# Editing a minibinder against a MerR family regulator

The target, a MerR family DNA-binding transcriptional regulator from Actinomycetes, presents an arginine with a double role: it pairs with acidic side chains of the starting binder and also lies against an aromatic ring. That binder is an 83-residue miniprotein with three helices. All structures here are models, and the effects on binding are computed estimates that no experiment has tested.

Target sequence: MTGLLSIGEFATVTHLSVKTLRHYHEAGLLTPERVDPHSGYRYYSADQIPTAQVIRRFRDLDMPVPEVRRLLAADVGDRGALIADHLALLQRRLAATSEAVGTLQRLLEPAPRPLDVVYRHEPAAG

Starting binder: MKISLFFLEFFMLDLAEMVEELEEAKNKGDPEKVKKVKKVLKLFVPAQKKFFKEESKDFKDDELARQFMKVIKYVEKVLKEDE

Co-folded model of the target and the binder:
């Protein structure tokens, strides 16, 4: 198995952390090409780089690990539906975020001029 | 687990980002960053080419696949010239 990369080297190439790669191994999402049976040391193949990059992209889009695993295991015909499901989730979150932004913007609008003695006393000179 | 050409857009984005990173490092005169990005590309590019060849026997008629290979060849040329 020539061309194996240590977990540190693979993390560098794929822009993933060592901790993340260990998590992906434990979750069955990305299994090292070889694990030393004595030391437990993880080794990856360069051939796994494309898979890791796809995982990273979907994880950056907030797709949960189990969904990414299902997506990678699915036939080409089924992948569209899984992606569409996640798109629908993100669209719902966008709508909710837009509502939240509107709420925050209203809170940051200049307060109506303190209009009276219940003005909460801001202009003492007034 | 086996990746198909379905994700070719992601691979194109990854390559574009790395090339941009490399060009920015060259423009800023940051040789350590240039070396680091080149090291990554020297592992990334062959893996992508091998995957592409294994998964796409008829890809030559696909415009996106053709563009992907043009970018790959450009990156290989850049990596070779800066040796």
């Amino acid at each position: 198995m020539t061309g194996l990369l240590s977990i540190g080297e693979f993390a560098t190439v794929t822009h993933l952390s060592v901790k993340t790669l260990r998590h992906y191994h434990e979750a069955g999402l990305l299994t090292p090409e070889r694990v030393d049976p004595h030391s437990g040391y993880r080794y990856y193949s360069a051939d796994q780089i494309p898979t890791a990059q796809v995982i990273r992209r979907f994880r950056d889009l907030d797709m949960p690990v189990p969904e990414v695993r299902r997506l990678l295991a699915a036939d080409v015909g089924d992948r569209g539906a899984l992606i569409a499901d996640h798109l629908a989730l993100l669209q719902r979150r966008l709508a909710a975020t837009s509502e939240a932004v509107g709420t925050l913007q209203r809170l940051l609008e200049p307060a109506p001029r303190p209009l009276d003695v219940v003005y909460r006393h801001e202009p003492a000179a007034g | 687990m086996k990746i198909s050409l379905f994700f070719l857009e992601f691979f194109m984005l990854d390559l574009a980002e790395m090339v941009e990173e490399l060009e920015e490092a060259k423009n800023k005169g940051d040789p350590e960053k240039v070396k680091k990005v080149k090291k990554v590309l020297k592992l990334f590019v062959p893996a992508q080419k091998k995957f592409f060849k294994e998964e796409s026997k008829d890809f030559k008629d696909d415009e996106l696949a053709r563009q992907f290979m043009k970018v790959i060849k450009y990156v290989e040329k850049v990596l070779k010239e800066d040796e």

The arginine is target R57, which meets binder F10, D14 and E17. Nearby, target P50, V54 and F58 form a nonpolar surface, while target L5 and V13 face binder helix 2. Edits always refer to the binder, and each mutant is compared with the parent, the best design so far.

## Helix 2 and the N-terminal loop

L43->I makes predicted binding much stronger. Isoleucine touches target L5 and V13, as leucine does, but the surroundings shift: binder F11 reaches target Q53, binder F44 reaches V13 and binder A47 reaches A46, while binder Q48 leaves P50. Branching closer to the backbone may seat the helix more snugly. This mutant becomes the parent.

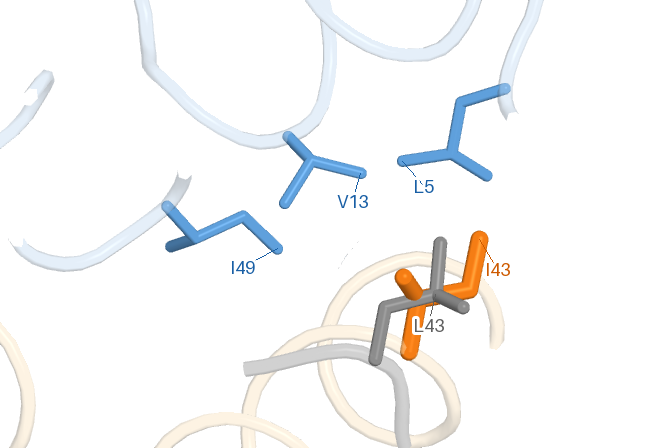
L43->I beside target L5, V13 and I49, with the old side chain gray, the new one orange and target residues blue. The close-ups each come from a single predicted structure, whose polar contacts are dashed; the description keeps to bonds found in a majority of the models.

With I3->V + F6->Y + M69->I, computed binding goes up. Valine keeps the contacts with target P50, T51 and V54. Tyrosine keeps target I83 and adds R79, a plausible partner for a ring with a polar tip, and binder M1 gains a backbone hydrogen bond to target T51. Binder position 69 has no lasting target contact before or after. No single edit can take the credit, and all three are carried forward.

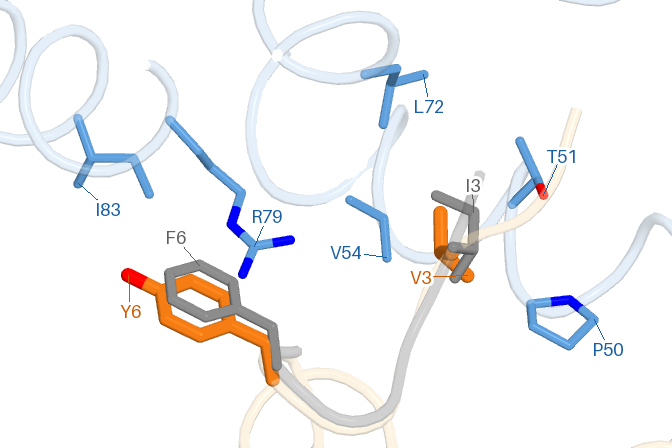
I3->V + F6->Y with target P50, T51, V54, R79 and I83.

## The charged patch and helix 3

The D14->G mutant ranks worse. The aspartate forms salt bridges with target R56 and R57 and a hydrogen bond with Q53, whereas glycine only grazes Q53 and R57. Binder E17 picks up a salt bridge to target R56, apparently too little to compensate.

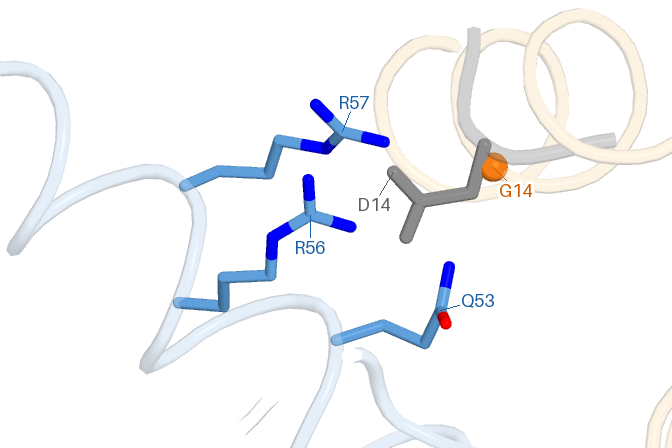
D14->G facing target Q53, R56 and R57.

V78->I leaves computed binding essentially unchanged. Neither side chain at this helix 3 position makes lasting contact with the target, which probably explains the indifference. The parent keeps valine.

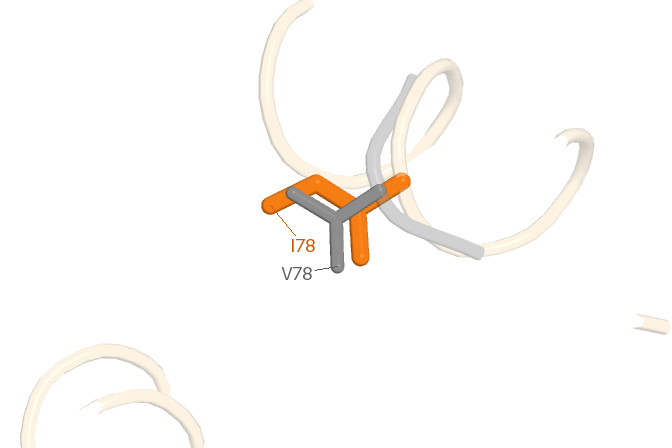
V78->I, with no target residue near enough to draw.

## Around target Q53

E17->N + E21->D + Q48->N is predicted to be highly damaging. Neutral N17 gives up the salt bridge to target R57, D21 loses a faint contact with target H15, and binder F44 leaves target V13. Binder N48 still hydrogen-bonds to target Q53. The lost charge pair is a reasonable suspect, though this mutant does not isolate it.

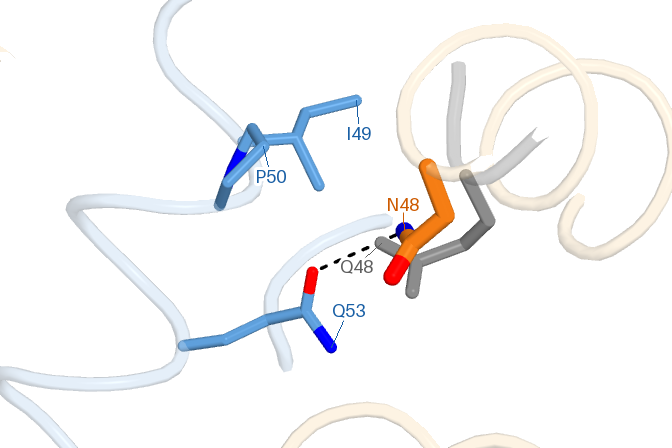
Q48->N near target I49, P50 and Q53.

Q48->H alone sends computed binding sharply down. Histidine rests against target P50 instead of hydrogen-bonding to Q53, and binder V3, Y6 and F11 lose their respective contacts with target P50, R79 and Q53. The flexible amide seems to suit this spot in a way the rigid ring cannot.

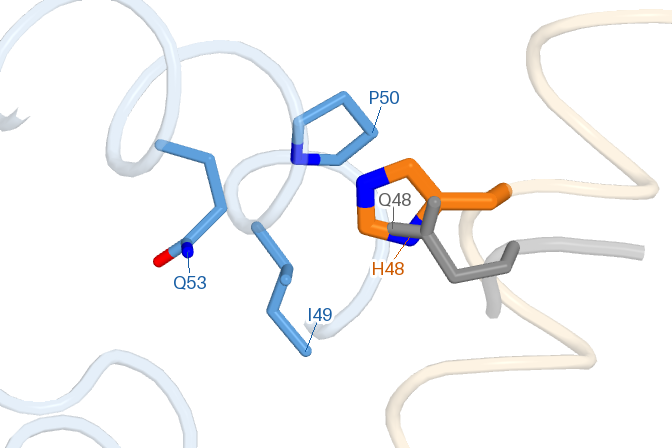
Q48->H near target I49, P50 and Q53.

## The aromatic cluster and its neighbors

F7->M + D14->G + M18->Y ranks far worse. In the parent, F7 covers target V54 and F58, D14 engages the target arginines, and M18 lies against target H15. The mutant cannot be placed reliably on the target, so its contacts are unknown. Since D14->G alone costs less, the other edits probably add to the harm.

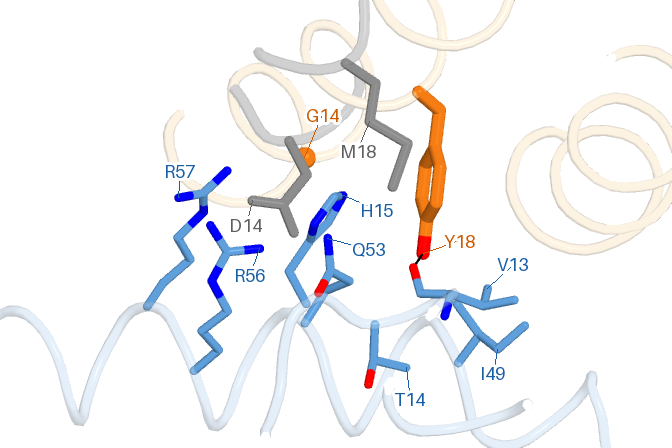
M18->Y + D14->G with target V13, H15, Q53, R56 and R57.

V3->Q + F7->E + V40->R is expected to give a much weaker binder, and no dependable binding arrangement emerges. Each edit puts a polar or charged group where the parent meets nonpolar target surface, including P50, V54, F58 and V13. Burying such groups is generally costly, but their separate effects are unresolved.

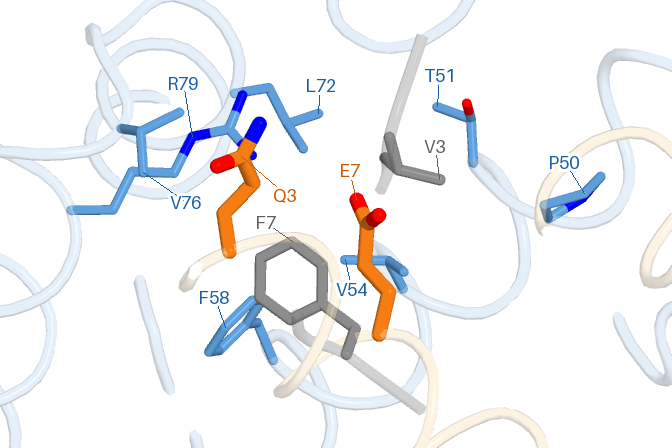
F7->E + V3->Q with target P50, T51, V54 and F58.

Predicted binding is also far weaker for S4->L + F11->I + D14->E, whose placement is uncertain. The parent's S4 only brushes target R79, but its F11 spans target P50, Q53 and V54, next to the polar network of binder D14. Reshaping both central side chains may spoil the fit.

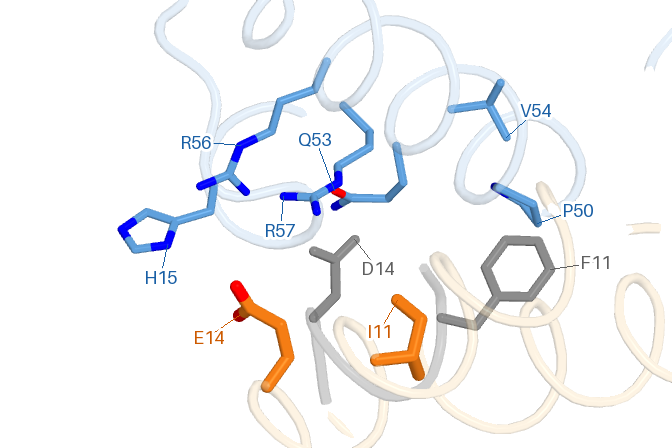
D14->E + F11->I with target P50, Q53, V54, R56 and R57.

## Along binder helix 1

M18->H is predicted to be tolerated, ranking about level with the parent. Histidine stays against target H15 and adds a hydrogen bond to the backbone of target V13, while binder E17 gains contacts with target H15 and R56. These additions bring no clear benefit, perhaps because polar groups must shed water to make them. The edit is not kept.

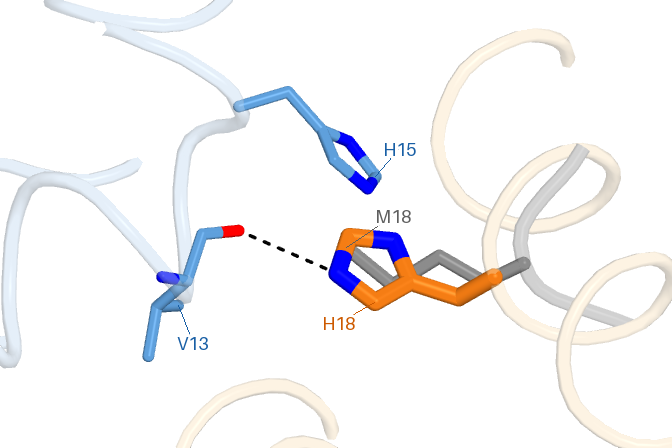
M18->H beside target V13 and H15.

Computed binding drops steeply with D14->L, and the model offers no trustworthy complex. Leucine cannot replace the aspartate's polar bonds to target Q53, R56 and R57. It fares worse than glycine, possibly because it also pushes nonpolar bulk among those side chains.

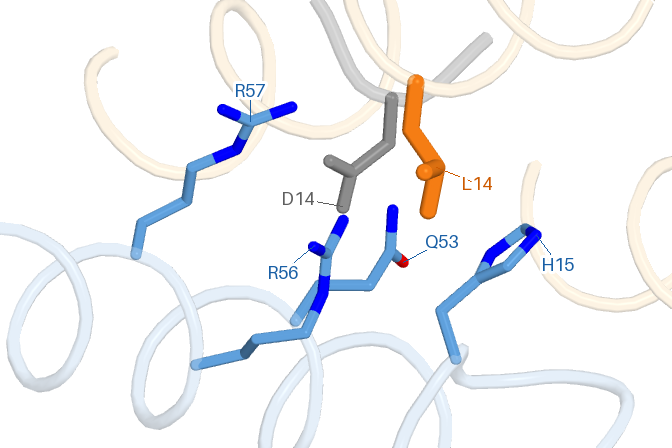
D14->L, with the mutant laid onto the parent's pose, near target H15, Q53, R56 and R57.

The F11->Y mutant ranks about the same as the parent. Tyrosine covers the same target residues, P50, Q53 and V54, suggesting that the ring does the work and the hydroxyl adds little. Phenylalanine stays.

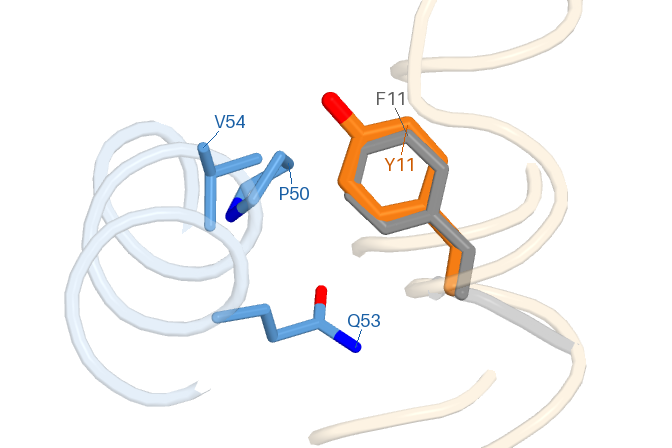
F11->Y against target P50, Q53 and V54.

## Beside target I49 and P50

A47->E makes predicted binding much weaker. Alanine touches target A46, whereas glutamate extends to target D47 and I49 as well. Binder I43 loses target L5, although binder M1 and V40 gain contacts elsewhere. The larger, acidic side chain may be repelled by D47 and displace helix 2.

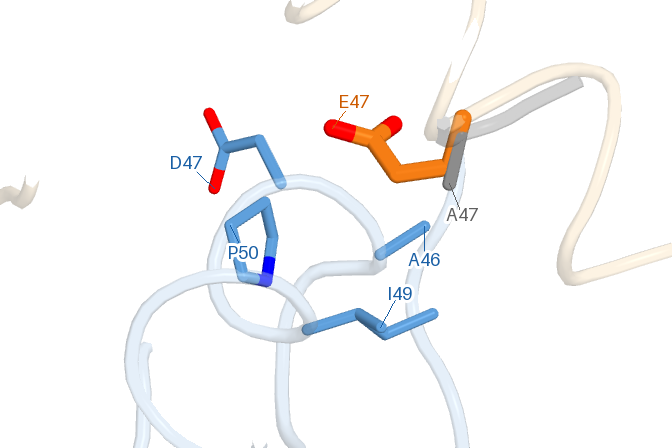
A47->E among target A46, D47, I49 and P50.

Y6->L + E21->D + Q48->H ranks far below the parent. Leucine trades target R79 and I83 for F58, aspartate loses the light touch on target H15, and histidine again swaps the Q53 hydrogen bond for contact with target P50. Binder M1 also lets go of target T51 and L72. Q48->H is very damaging alone, so it could suffice to explain the result.

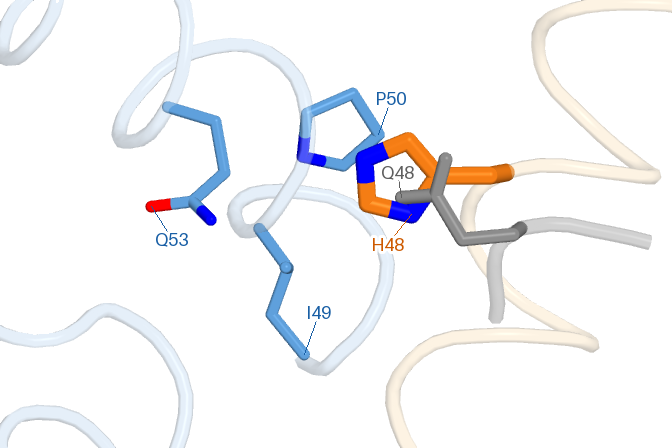
Q48->H in this combined mutant, with target I49, P50 and Q53.

## Facing target R56 and R57

E17->W is expected to produce a far weaker binder. Tryptophan lies against target H15, and the salt bridge to target R57 disappears. Together with the earlier mutant containing E17->N, this suggests that charge matters more here than added surface.

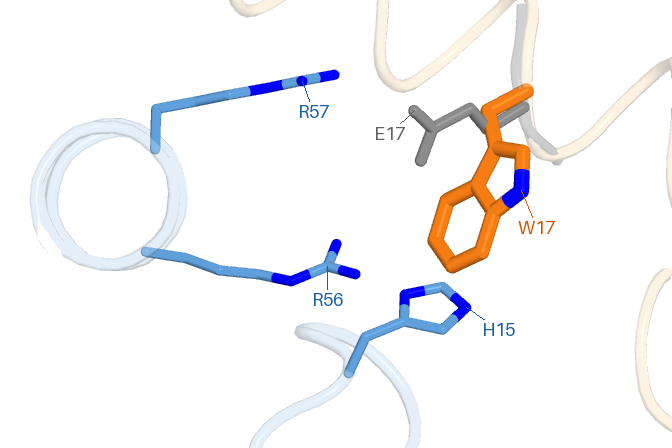
E17->W near target H15, R56 and R57.

With D14->E alone, computed binding goes far down. Glutamate retains the salt bridges to target R56 and R57 but loses the hydrogen bond to Q53, and the binder's N-terminal loop loses contacts with target P50, T51 and L72. The extra methylene may force the binder to shift, which would explain why this conservative edit costs more than glycine.

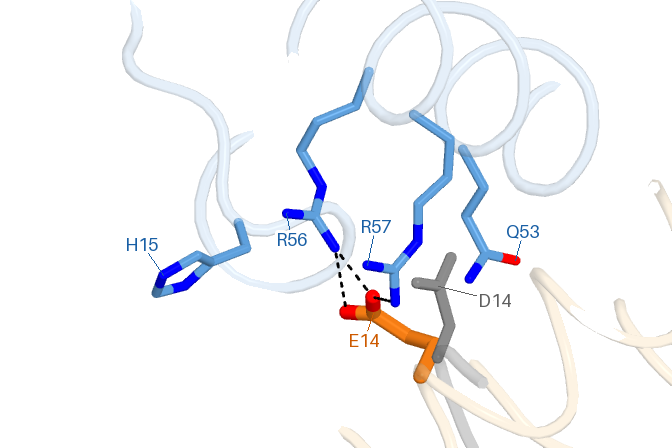
D14->E facing target H15, Q53, R56 and R57.

F11->K + L13->D + V40->Q is predicted to be severely damaging, and the mutant has no reliable docked structure. It removes the ring over target P50 and V54 and the nonpolar partner of target V13, and adds a charge where leucine skims target R57. Lost hydrophobic packing is a likely cause, though the edits cannot be separated.

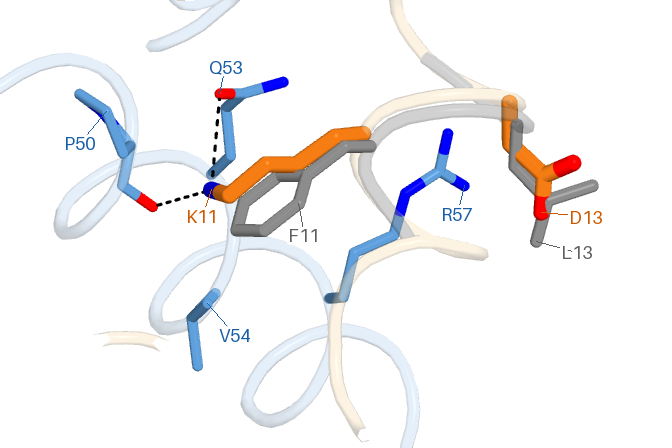
F11->K + L13->D with target P50, Q53, V54 and R57.

## The whole interface

The best design carries I3->V + F6->Y + L43->I + M69->I. It ranks far better than the start, and its interface is predicted with confidence.

Final binder: MKVSLYFLEFFMLDLAEMVEELEEAKNKGDPEKVKKVKKVLKIFVPAQKKFFKEESKDFKDDELARQFIKVIKYVEKVLKEDE

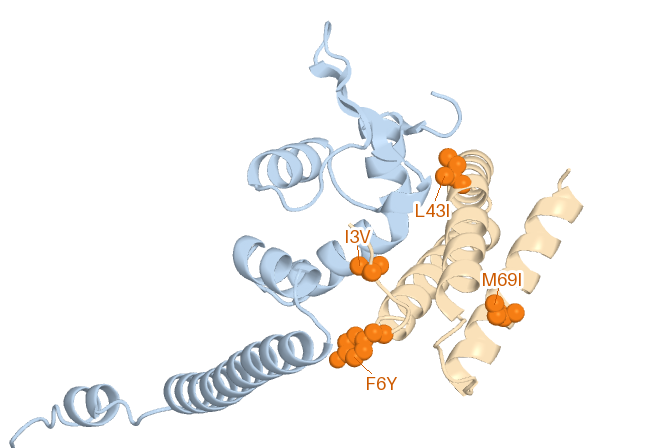
The final complex, with the target pale blue, the binder pale orange and side chains that differ from the start as orange spheres.

The predictions favor a precise polar center: aspartate at binder position 14 for target Q53, R56 and R57, glutamate at 17 for R57, and glutamine at 48 for Q53. Beside it, they favor aromatic rings at binder positions 7, 10 and 11 over target P50, V54 and F58, with phenylalanine or tyrosine serving at 11. Isoleucine is preferred to leucine at binder position 43, against target L5 and V13. Binder V3, Y6 and V40 complete the packing, though they are varied only in combination.

The models disfavor lengthening or neutralizing binder D14, tryptophan at 17, histidine at 48, and glutamate in place of the small A47 beside target D47. The combined mutants also argue against polar or charged replacements on the binder's nonpolar face.